Target, a RusA family crossover junction endodeoxyribonuclease from Betaproteobacteria: MILLPYPVSANRYWRTFRNRTVRSAEATKYRKEAQLAFLLAGSKKIDGPVRVAIKFHPRANKDGGASKSRLDIDNVIKVTLDALNGLAYDDDKQVVAVSAELSTPIPCGGLTVTMEAA

Starting nanobody, numbered sequentially rather than by an antibody scheme: EVQLVESGGGLVQPGGSLRLSCAASGRTSSIYSVGWFRQAPGQEREFVALINWVNGKTDYSDSAKGRFTISRDNAKNTVYLQMNSLKPEDTGVYFCAALGFGYSIRIYWGQGTQVTVSS

All structures and binding effects here are computed, and however believable, none has been measured.

## Mutant 1

In the binder's CDR3, F101 rests against target L3 and I106, G102 grazes target I106 and P107, and I107 meets the target helix at L36, A37 and L40. What happens with F101Y, G102T and I107P together?

Result: The set is predicted to impair binding severely and is dropped. No reliable bound structure emerges. Proline may distort the loop and sacrifice helix contact, but its effect cannot be separated from the others.

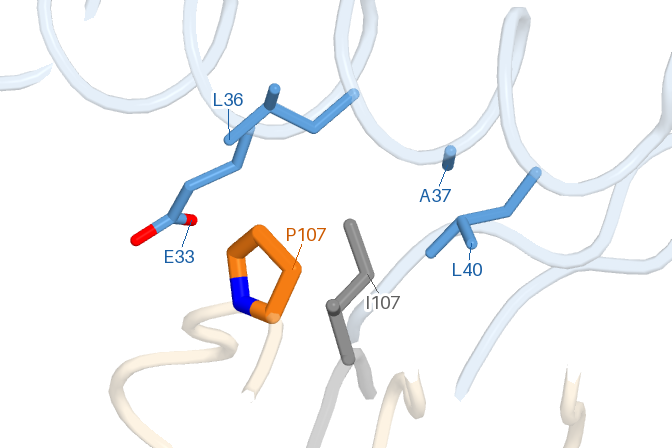
I107P beside target E33, L36, A37 and L40, with the old side chain gray, the new one orange and target residues blue. Here and below, any dashes link polar atoms that lie close in one sampled model; the text follows the consensus of the predictions, so the two can differ.

## Mutant 2

L99 in CDR3 touches target L3, A37 and L40. How does the shorter side chain of L99V fare?

Result: This is a better predicted binder and becomes the incumbent. V99 retains target L3 and L40 but leaves A37, and binder Y32 loses its hydrogen bond to the backbone of target M1. These losses do not explain the gain.

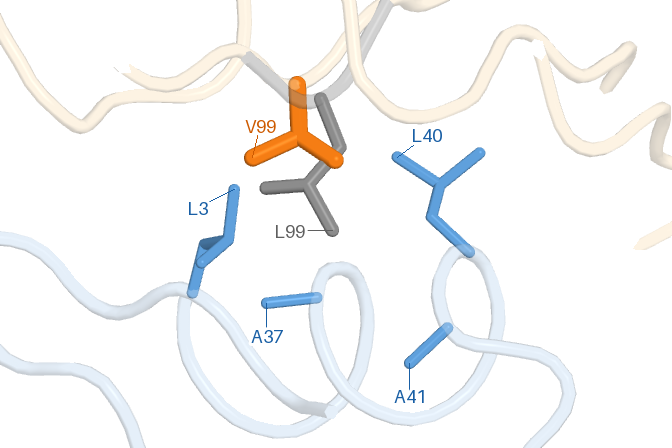
L99V with target L3, A37, L40 and A41.

## Mutant 3

In CDR1, S33 hydrogen-bonds to the backbone of target L40, which binder G35 only brushes. I105 in CDR3 nestles among target L3, L4, P5, I106 and G110. What follows from S33K, G35I and I105L?

Result: The mutant is a far poorer predicted binder, so the incumbent stays. Its placement on the target is uncertain. Added bulk near target L40 could cause crowding, or leucine's different branching could fit position 105 badly.

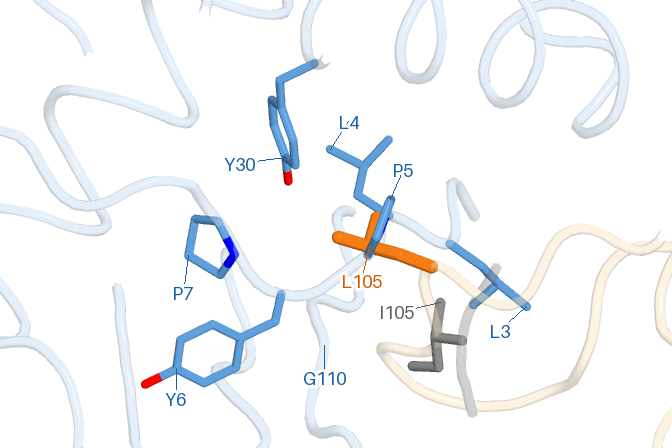
I105L, laid onto the earlier design's pose, with target L3, L4, P5, Y6, P7, Y30 and G110.

## Mutant 4

V54 in CDR2 makes no lasting contact with the target. Does adding a positive charge through V54R matter?

Result: Predicted binding is essentially unchanged, and the mutation is not adopted. R54 also finds no regular partner, which suggests that this position lies outside the interface.

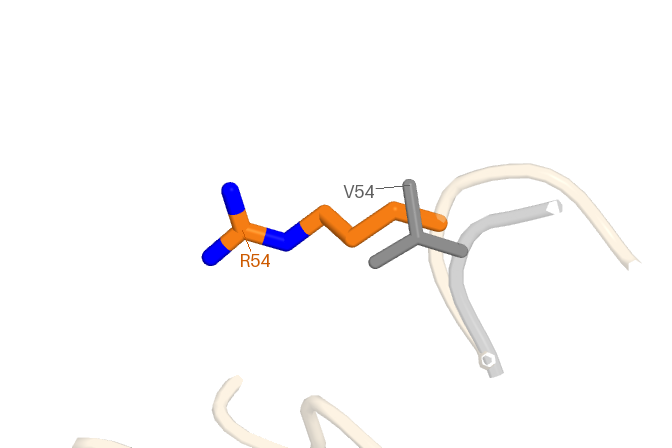
V54R, with no target residue near enough to draw.

## Mutant 5

Binder S33 bonds to the backbone of target L40, and L50 in CDR2 leans on the same residue. V99 touches target L3 and L40, while I107 covers target E33, L36, A37 and L40. What do S33Y, L50Y, V99A and I107N do?

Result: They are predicted to impair binding greatly and are discarded. Y33 bonds to the backbone of target M1 and touches L3, L40 and A41. Y50 moves to target A41 and G42, and A99 keeps only target L40. N107 hydrogen-bonds to target E33 and its backbone and retains L36, but leaves A37 and L40. The new polar bonds probably fail to repay the disrupted hydrophobic packing.

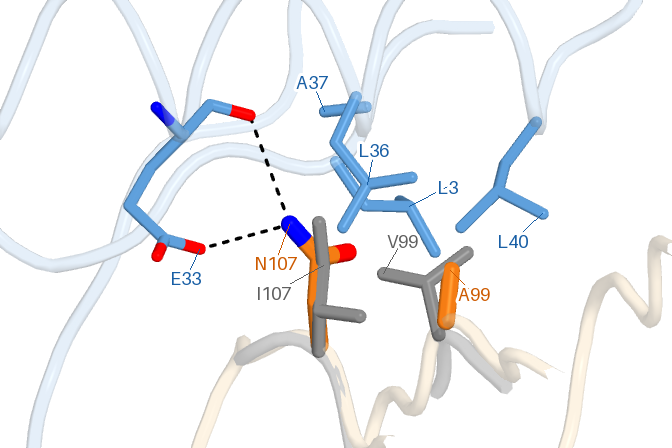
I107N and V99A with target L3, E33, L36, A37 and L40.

## Mutant 6

Y103 in CDR3 lies against target P107 and shares a main-chain hydrogen bond with C108. Binder G102 skims target I106 and P107, and S33 bonds to target L40. How does binding respond to S33G, G102L and Y103T?

Result: A much poorer predicted binder results, and the incumbent stands. The complex cannot be modelled with confidence. Replacing glycine and tyrosine side by side may reshape CDR3, though S33G could also contribute.

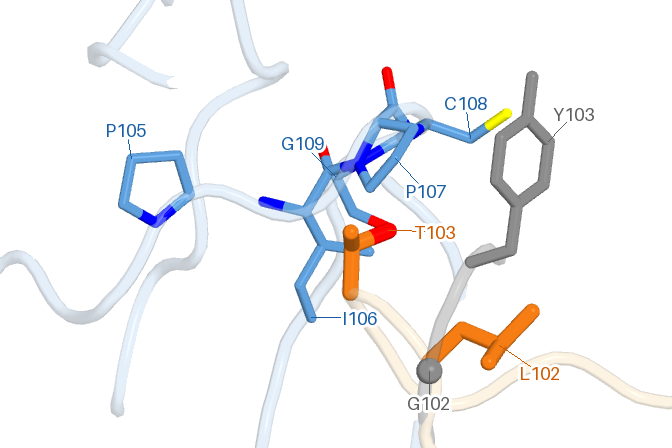
Y103T and G102L, laid onto the earlier design's pose, with target P105, I106, P107, C108 and G109.

## Mutant 7

Binder S33 bonds to target L40, Y103 engages target P107 and C108, and I105 fills the site around target L3, L4 and P5. What is the effect of S33Q, Y103E and I105F?

Result: The combination is predicted to impair binding sharply and is set aside. With no dependable pose, the cause is open. One possibility is that phenylalanine is too large for the space isoleucine occupies.

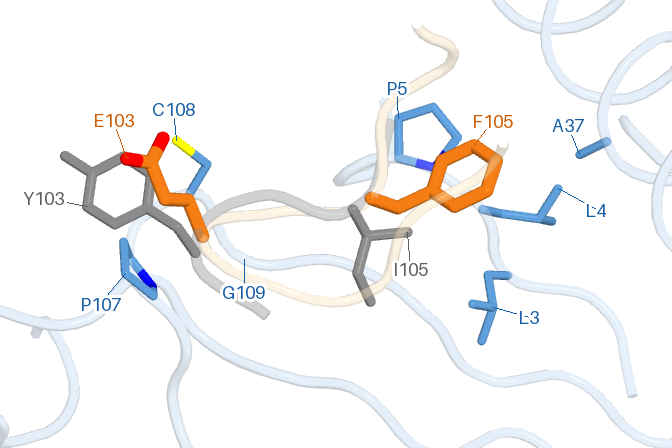
I105F and Y103E with target L3, L4, P5, A37, P107, C108 and G109.

## Mutant 8

N55 in CDR2 has no consistent target partner. In CDR3, V99 contacts target L3 and L40, and G100 just reaches L3. How do the more polar N55D, V99Q and G100E perform?

Result: They are predicted to improve binding, and all three enter the incumbent. Q99 lies against target L3 and hydrogen-bonds to its backbone, while D55 stays unengaged and E100 marginal. Glutamine's amide plausibly satisfies an exposed backbone group on the target strand, although no mutant isolates this mutation.

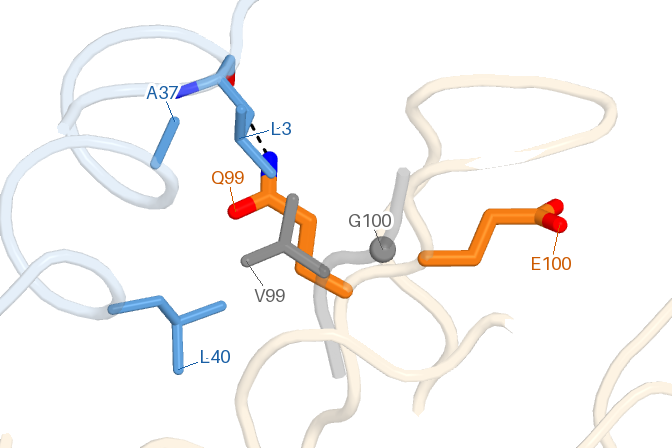
V99Q and G100E with target L3, A37 and L40.

## Mutant 9

S104 in CDR3 sits against target C108. What does the extra methyl group of S104T bring?

Result: Predicted binding stays about level, so serine remains. T104 touches the same cysteine, and binder F37 loses contact with target L39. The methyl apparently finds nothing new to hold.

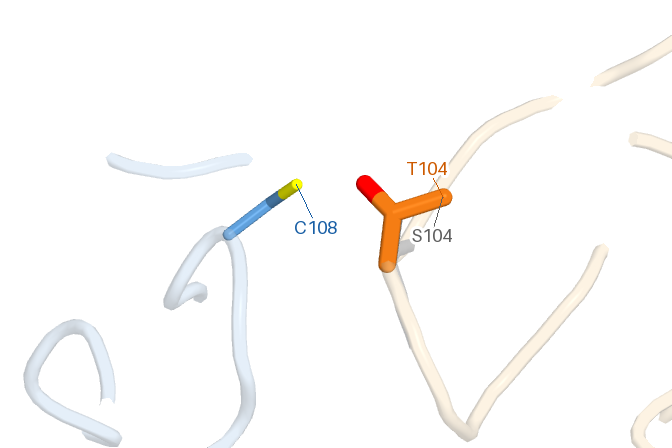
S104T beside target C108.

## Mutant 10

The small, polar S33 of CDR1 hydrogen-bonds to the backbone of target L40. What does S33L do on its own?

Result: This single mutation makes a far poorer predicted binder and is rejected. L33 touches target L40 and A41, but the hydrogen bond disappears. Binder F37, F47 and L50 also lose target L36, L39 and L40, respectively. Leucine seems to shift the helix away from the framework. Serine may suit this spot through both size and polarity, since the mutant carrying the smaller glycine, among other mutations, also fares badly.

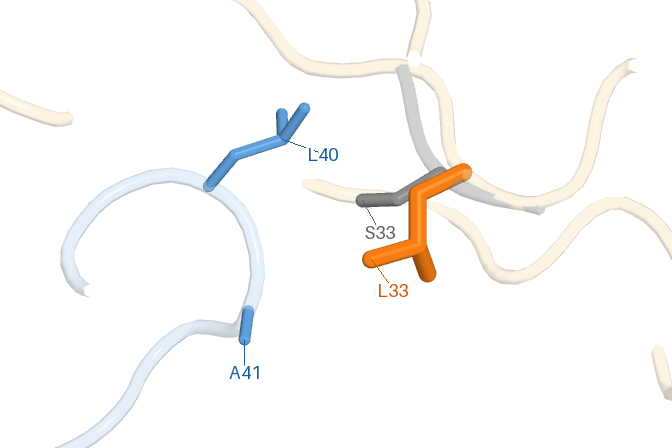
S33L with target L40 and A41.

## Mutant 11

Binder L50 presses on target L40. In CDR3, A97 lightly touches that leucine, and G102 skirts target I106 and P107. Where do L50F, A97S and G102K lead?

Result: They are predicted to impair binding and are not kept. F50 spreads over target L40, A41 and G42, while S97 and K102 remain peripheral. However, binder Y103 and S104 both let go of target C108, breaking the main-chain hydrogen bond. Glycine at 102 may permit the loop shape this pairing needs, consistent with the mutants carrying threonine or leucine there.

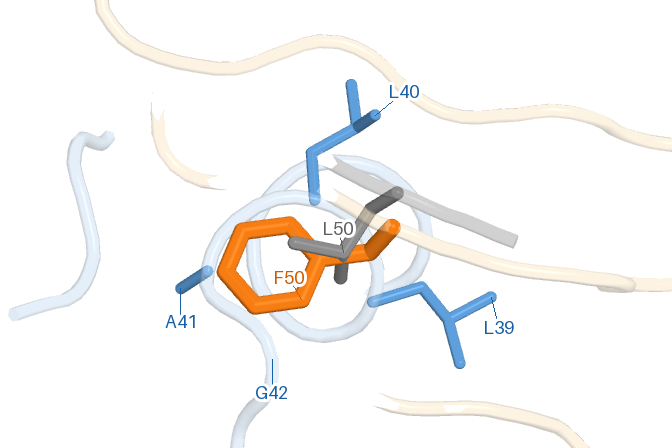
L50F with target L39, L40, A41 and G42.

## Mutant 12

Y32 in CDR1 covers target M1 and L3. Binder Y103 and S104 meet target C108, with Y103 also on P107, and I105 contacts target L3, L4, P5, I106 and G110. What comes of Y32I, Y103R, S104N and I105N?

Result: The mutant is a poorer predicted binder, leaving the incumbent in place. I32 keeps only target L3. R103 preserves the target P107 contact and the C108 bond, and N104 still touches C108. N105 stays against target L3 and L4 and bonds to the backbones of L4 and L111, but gives up P5, I106 and G110. Binder Q99 also loses its hydrogen bond. Reduced nonpolar coverage likely outweighs the new bonds.

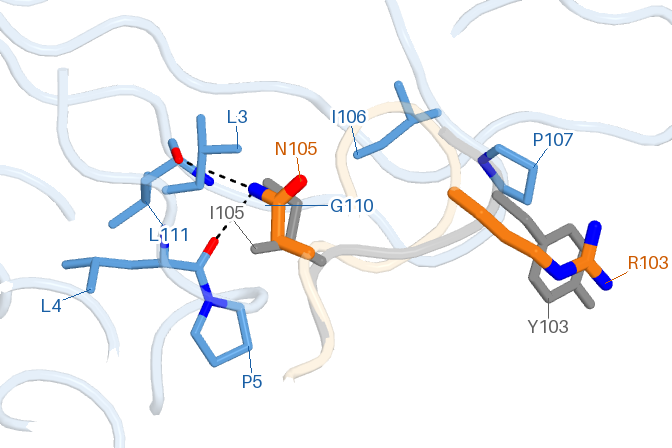
I105N and Y103R with target L3, L4, P5, I106, P107, G110 and L111.

## Mutant 13

V34 in CDR1 hardly reaches target L40, W53 and V54 in CDR2 have no stable contacts, and binder S104 adjoins target C108. How do V34M, W53F, V54R and S104A compare with the incumbent?

Result: Together they give a better predicted binder, and all are carried forward. M34 remains marginal, F53 and R54 stay unengaged, and A104 keeps target C108. Binder S33 loses its bond to target L40, so that bond appears dispensable here. The contacts offer no explanation for the gain, and V54R alone is neutral in mutant 4.

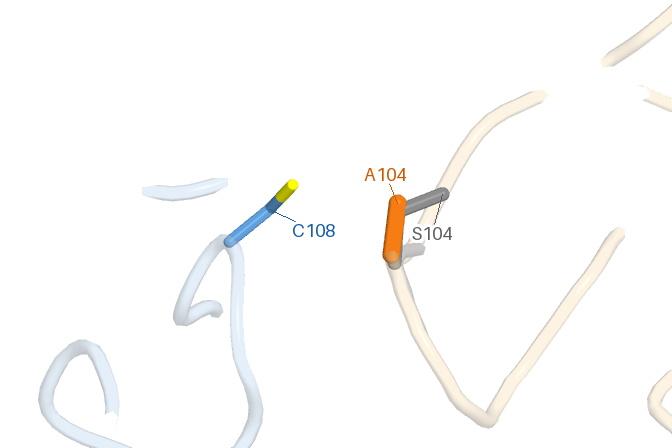
S104A beside target C108.

## Mutant 14

D59 in CDR2 forms a salt bridge with target K44. Binder Y32 lies over target M1 and L3, and Y103 against target P107 and C108. What happens with Y32N, D59P and Y103E?

Result: These mutations are predicted to impair binding heavily, and none is retained. P59 has no salt bridge and only grazes target G42, while N32 loses target M1. E103 keeps target P107 and the main-chain bond but no other C108 contact. Binder F37 and F101 also lose target L36 and T112, respectively. Removing a charge pair and two aromatic rings is a plausible cause.

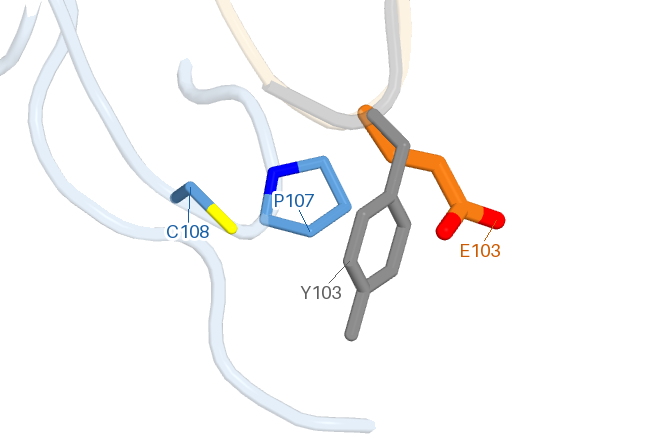
Y103E with target P107 and C108.

## Mutant 15

Binder L50 touches target L40, D59 pairs with target K44, F101 spans target L3 and T112, and Y103 meets target P107 and C108. What do L50H, D59W, F101V and Y103F produce?

Result: A much poorer predicted binder emerges, and the incumbent holds. H50 scarcely reaches target L40, W59 trades the salt bridge for contact with target G42, and V101 keeps only target L3. Binder I105 also loses target P5. Because F103 reproduces tyrosine's contacts, the other three mutations are the likelier causes.

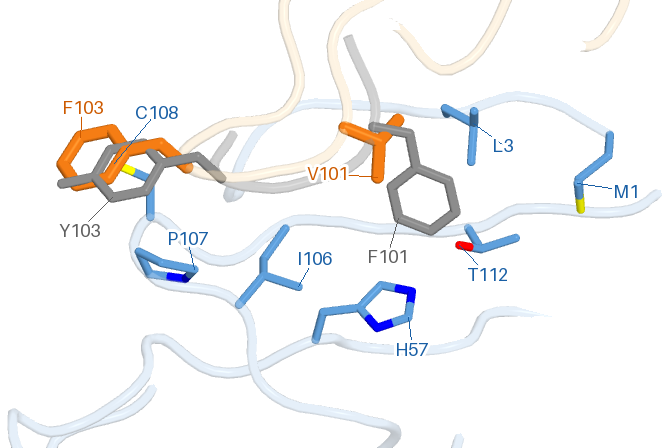
Y103F and F101V with target M1, L3, H57, I106, P107, C108 and T112.

## Mutant 16

Binder L50 contacts target L40, with M34 at that leucine's fringe, and R106 in CDR3 brushes target E33. How do M34Y, L50P and R106H affect binding?

Result: The prediction hardly moves, and the incumbent is retained. P50 still touches target L40, Y34 stays marginal, H106 has no regular partner, and binder F37 loses target L39. A compact nonpolar residue may be enough at position 50.

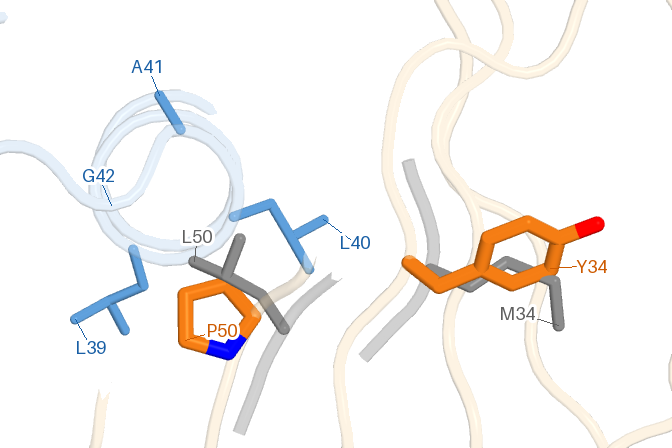
L50P and M34Y with target L39, L40, A41 and G42.

## Mutant 17

In CDR3, F101 contacts target L3 and T112, G102 passes close to target I106 and P107, and I107 rests on target L36, A37 and L40. What is the outcome of F101Y, G102V and I107L?

Result: The trio is predicted to impair binding strongly and is dropped. Y101 loses target T112. L107 leaves target L40 for P5 and E33, keeping L36 and A37, and binder A97 gains target L36. V102 stays peripheral, but its neighbor Y103 loses packing against target C108. Mutant 1 alters the same positions with a similar outcome, suggesting a closely fitted loop without showing which position matters most.

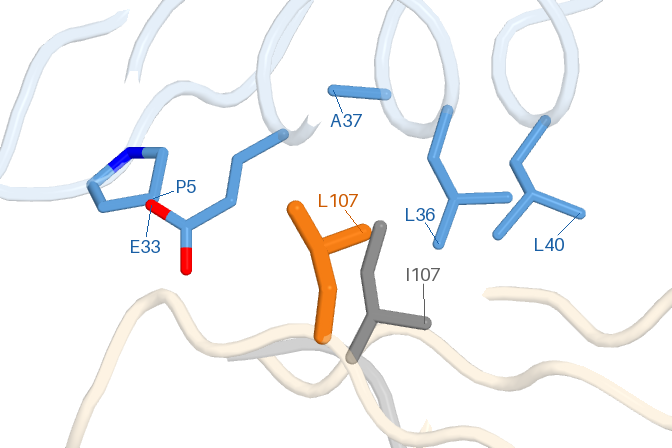
I107L with target P5, E33, L36, A37 and L40.

## The final design

Mutant 13 is the best overall, a far better predicted binder than the start, with a confidently modelled interface. It carries V34M, W53F, V54R, N55D, L99Q, G100E and S104A.

Final sequence: EVQLVESGGGLVQPGGSLRLSCAASGRTSSIYSMGWFRQAPGQEREFVALINFRDGKTDYSDSAKGRFTISRDNAKNTVYLQMNSLKPEDTGVYFCAAQEFGYAIRIYWGQGTQVTVSS

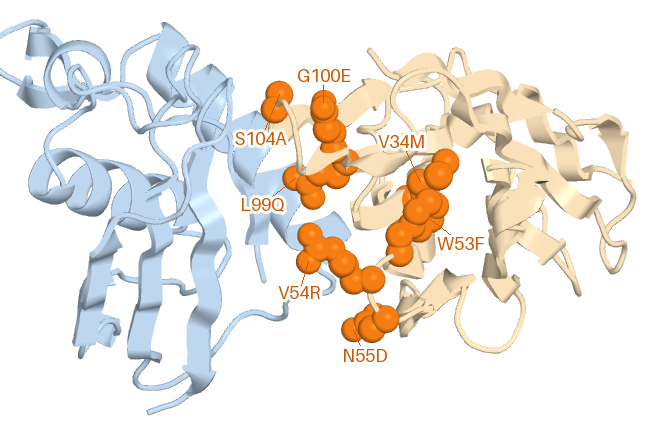
The final complex, with the target pale blue, the binder pale orange and side chains that differ from the start as orange spheres.

## What the target wants

The predictions favor a hydrophobic surface against the target helix bearing L36, L39 and L40. Framework F37, F47 and W109 supply it, together with binder L50 and I107. Nearby, they favor a small serine at binder position 33 and aspartate at 59 to pair with target K44.

Around target L3, the preferred binder has aromatic Y32 and F101, glutamine at 99 to bond with the strand's backbone, and isoleucine at 105. At target P107 and C108, it offers an aromatic residue at 103 that pairs through its main chain, flanked by glycine at 102 and a small residue at 104.

The clearest thing to avoid is leucine at 33. The predictions also disfavor replacing binder G102, removing the salt bridge, or exchanging the isoleucines at 105 and 107 for polar residues, even when new hydrogen bonds form. Those warnings rest on combined mutations, so each is less certain.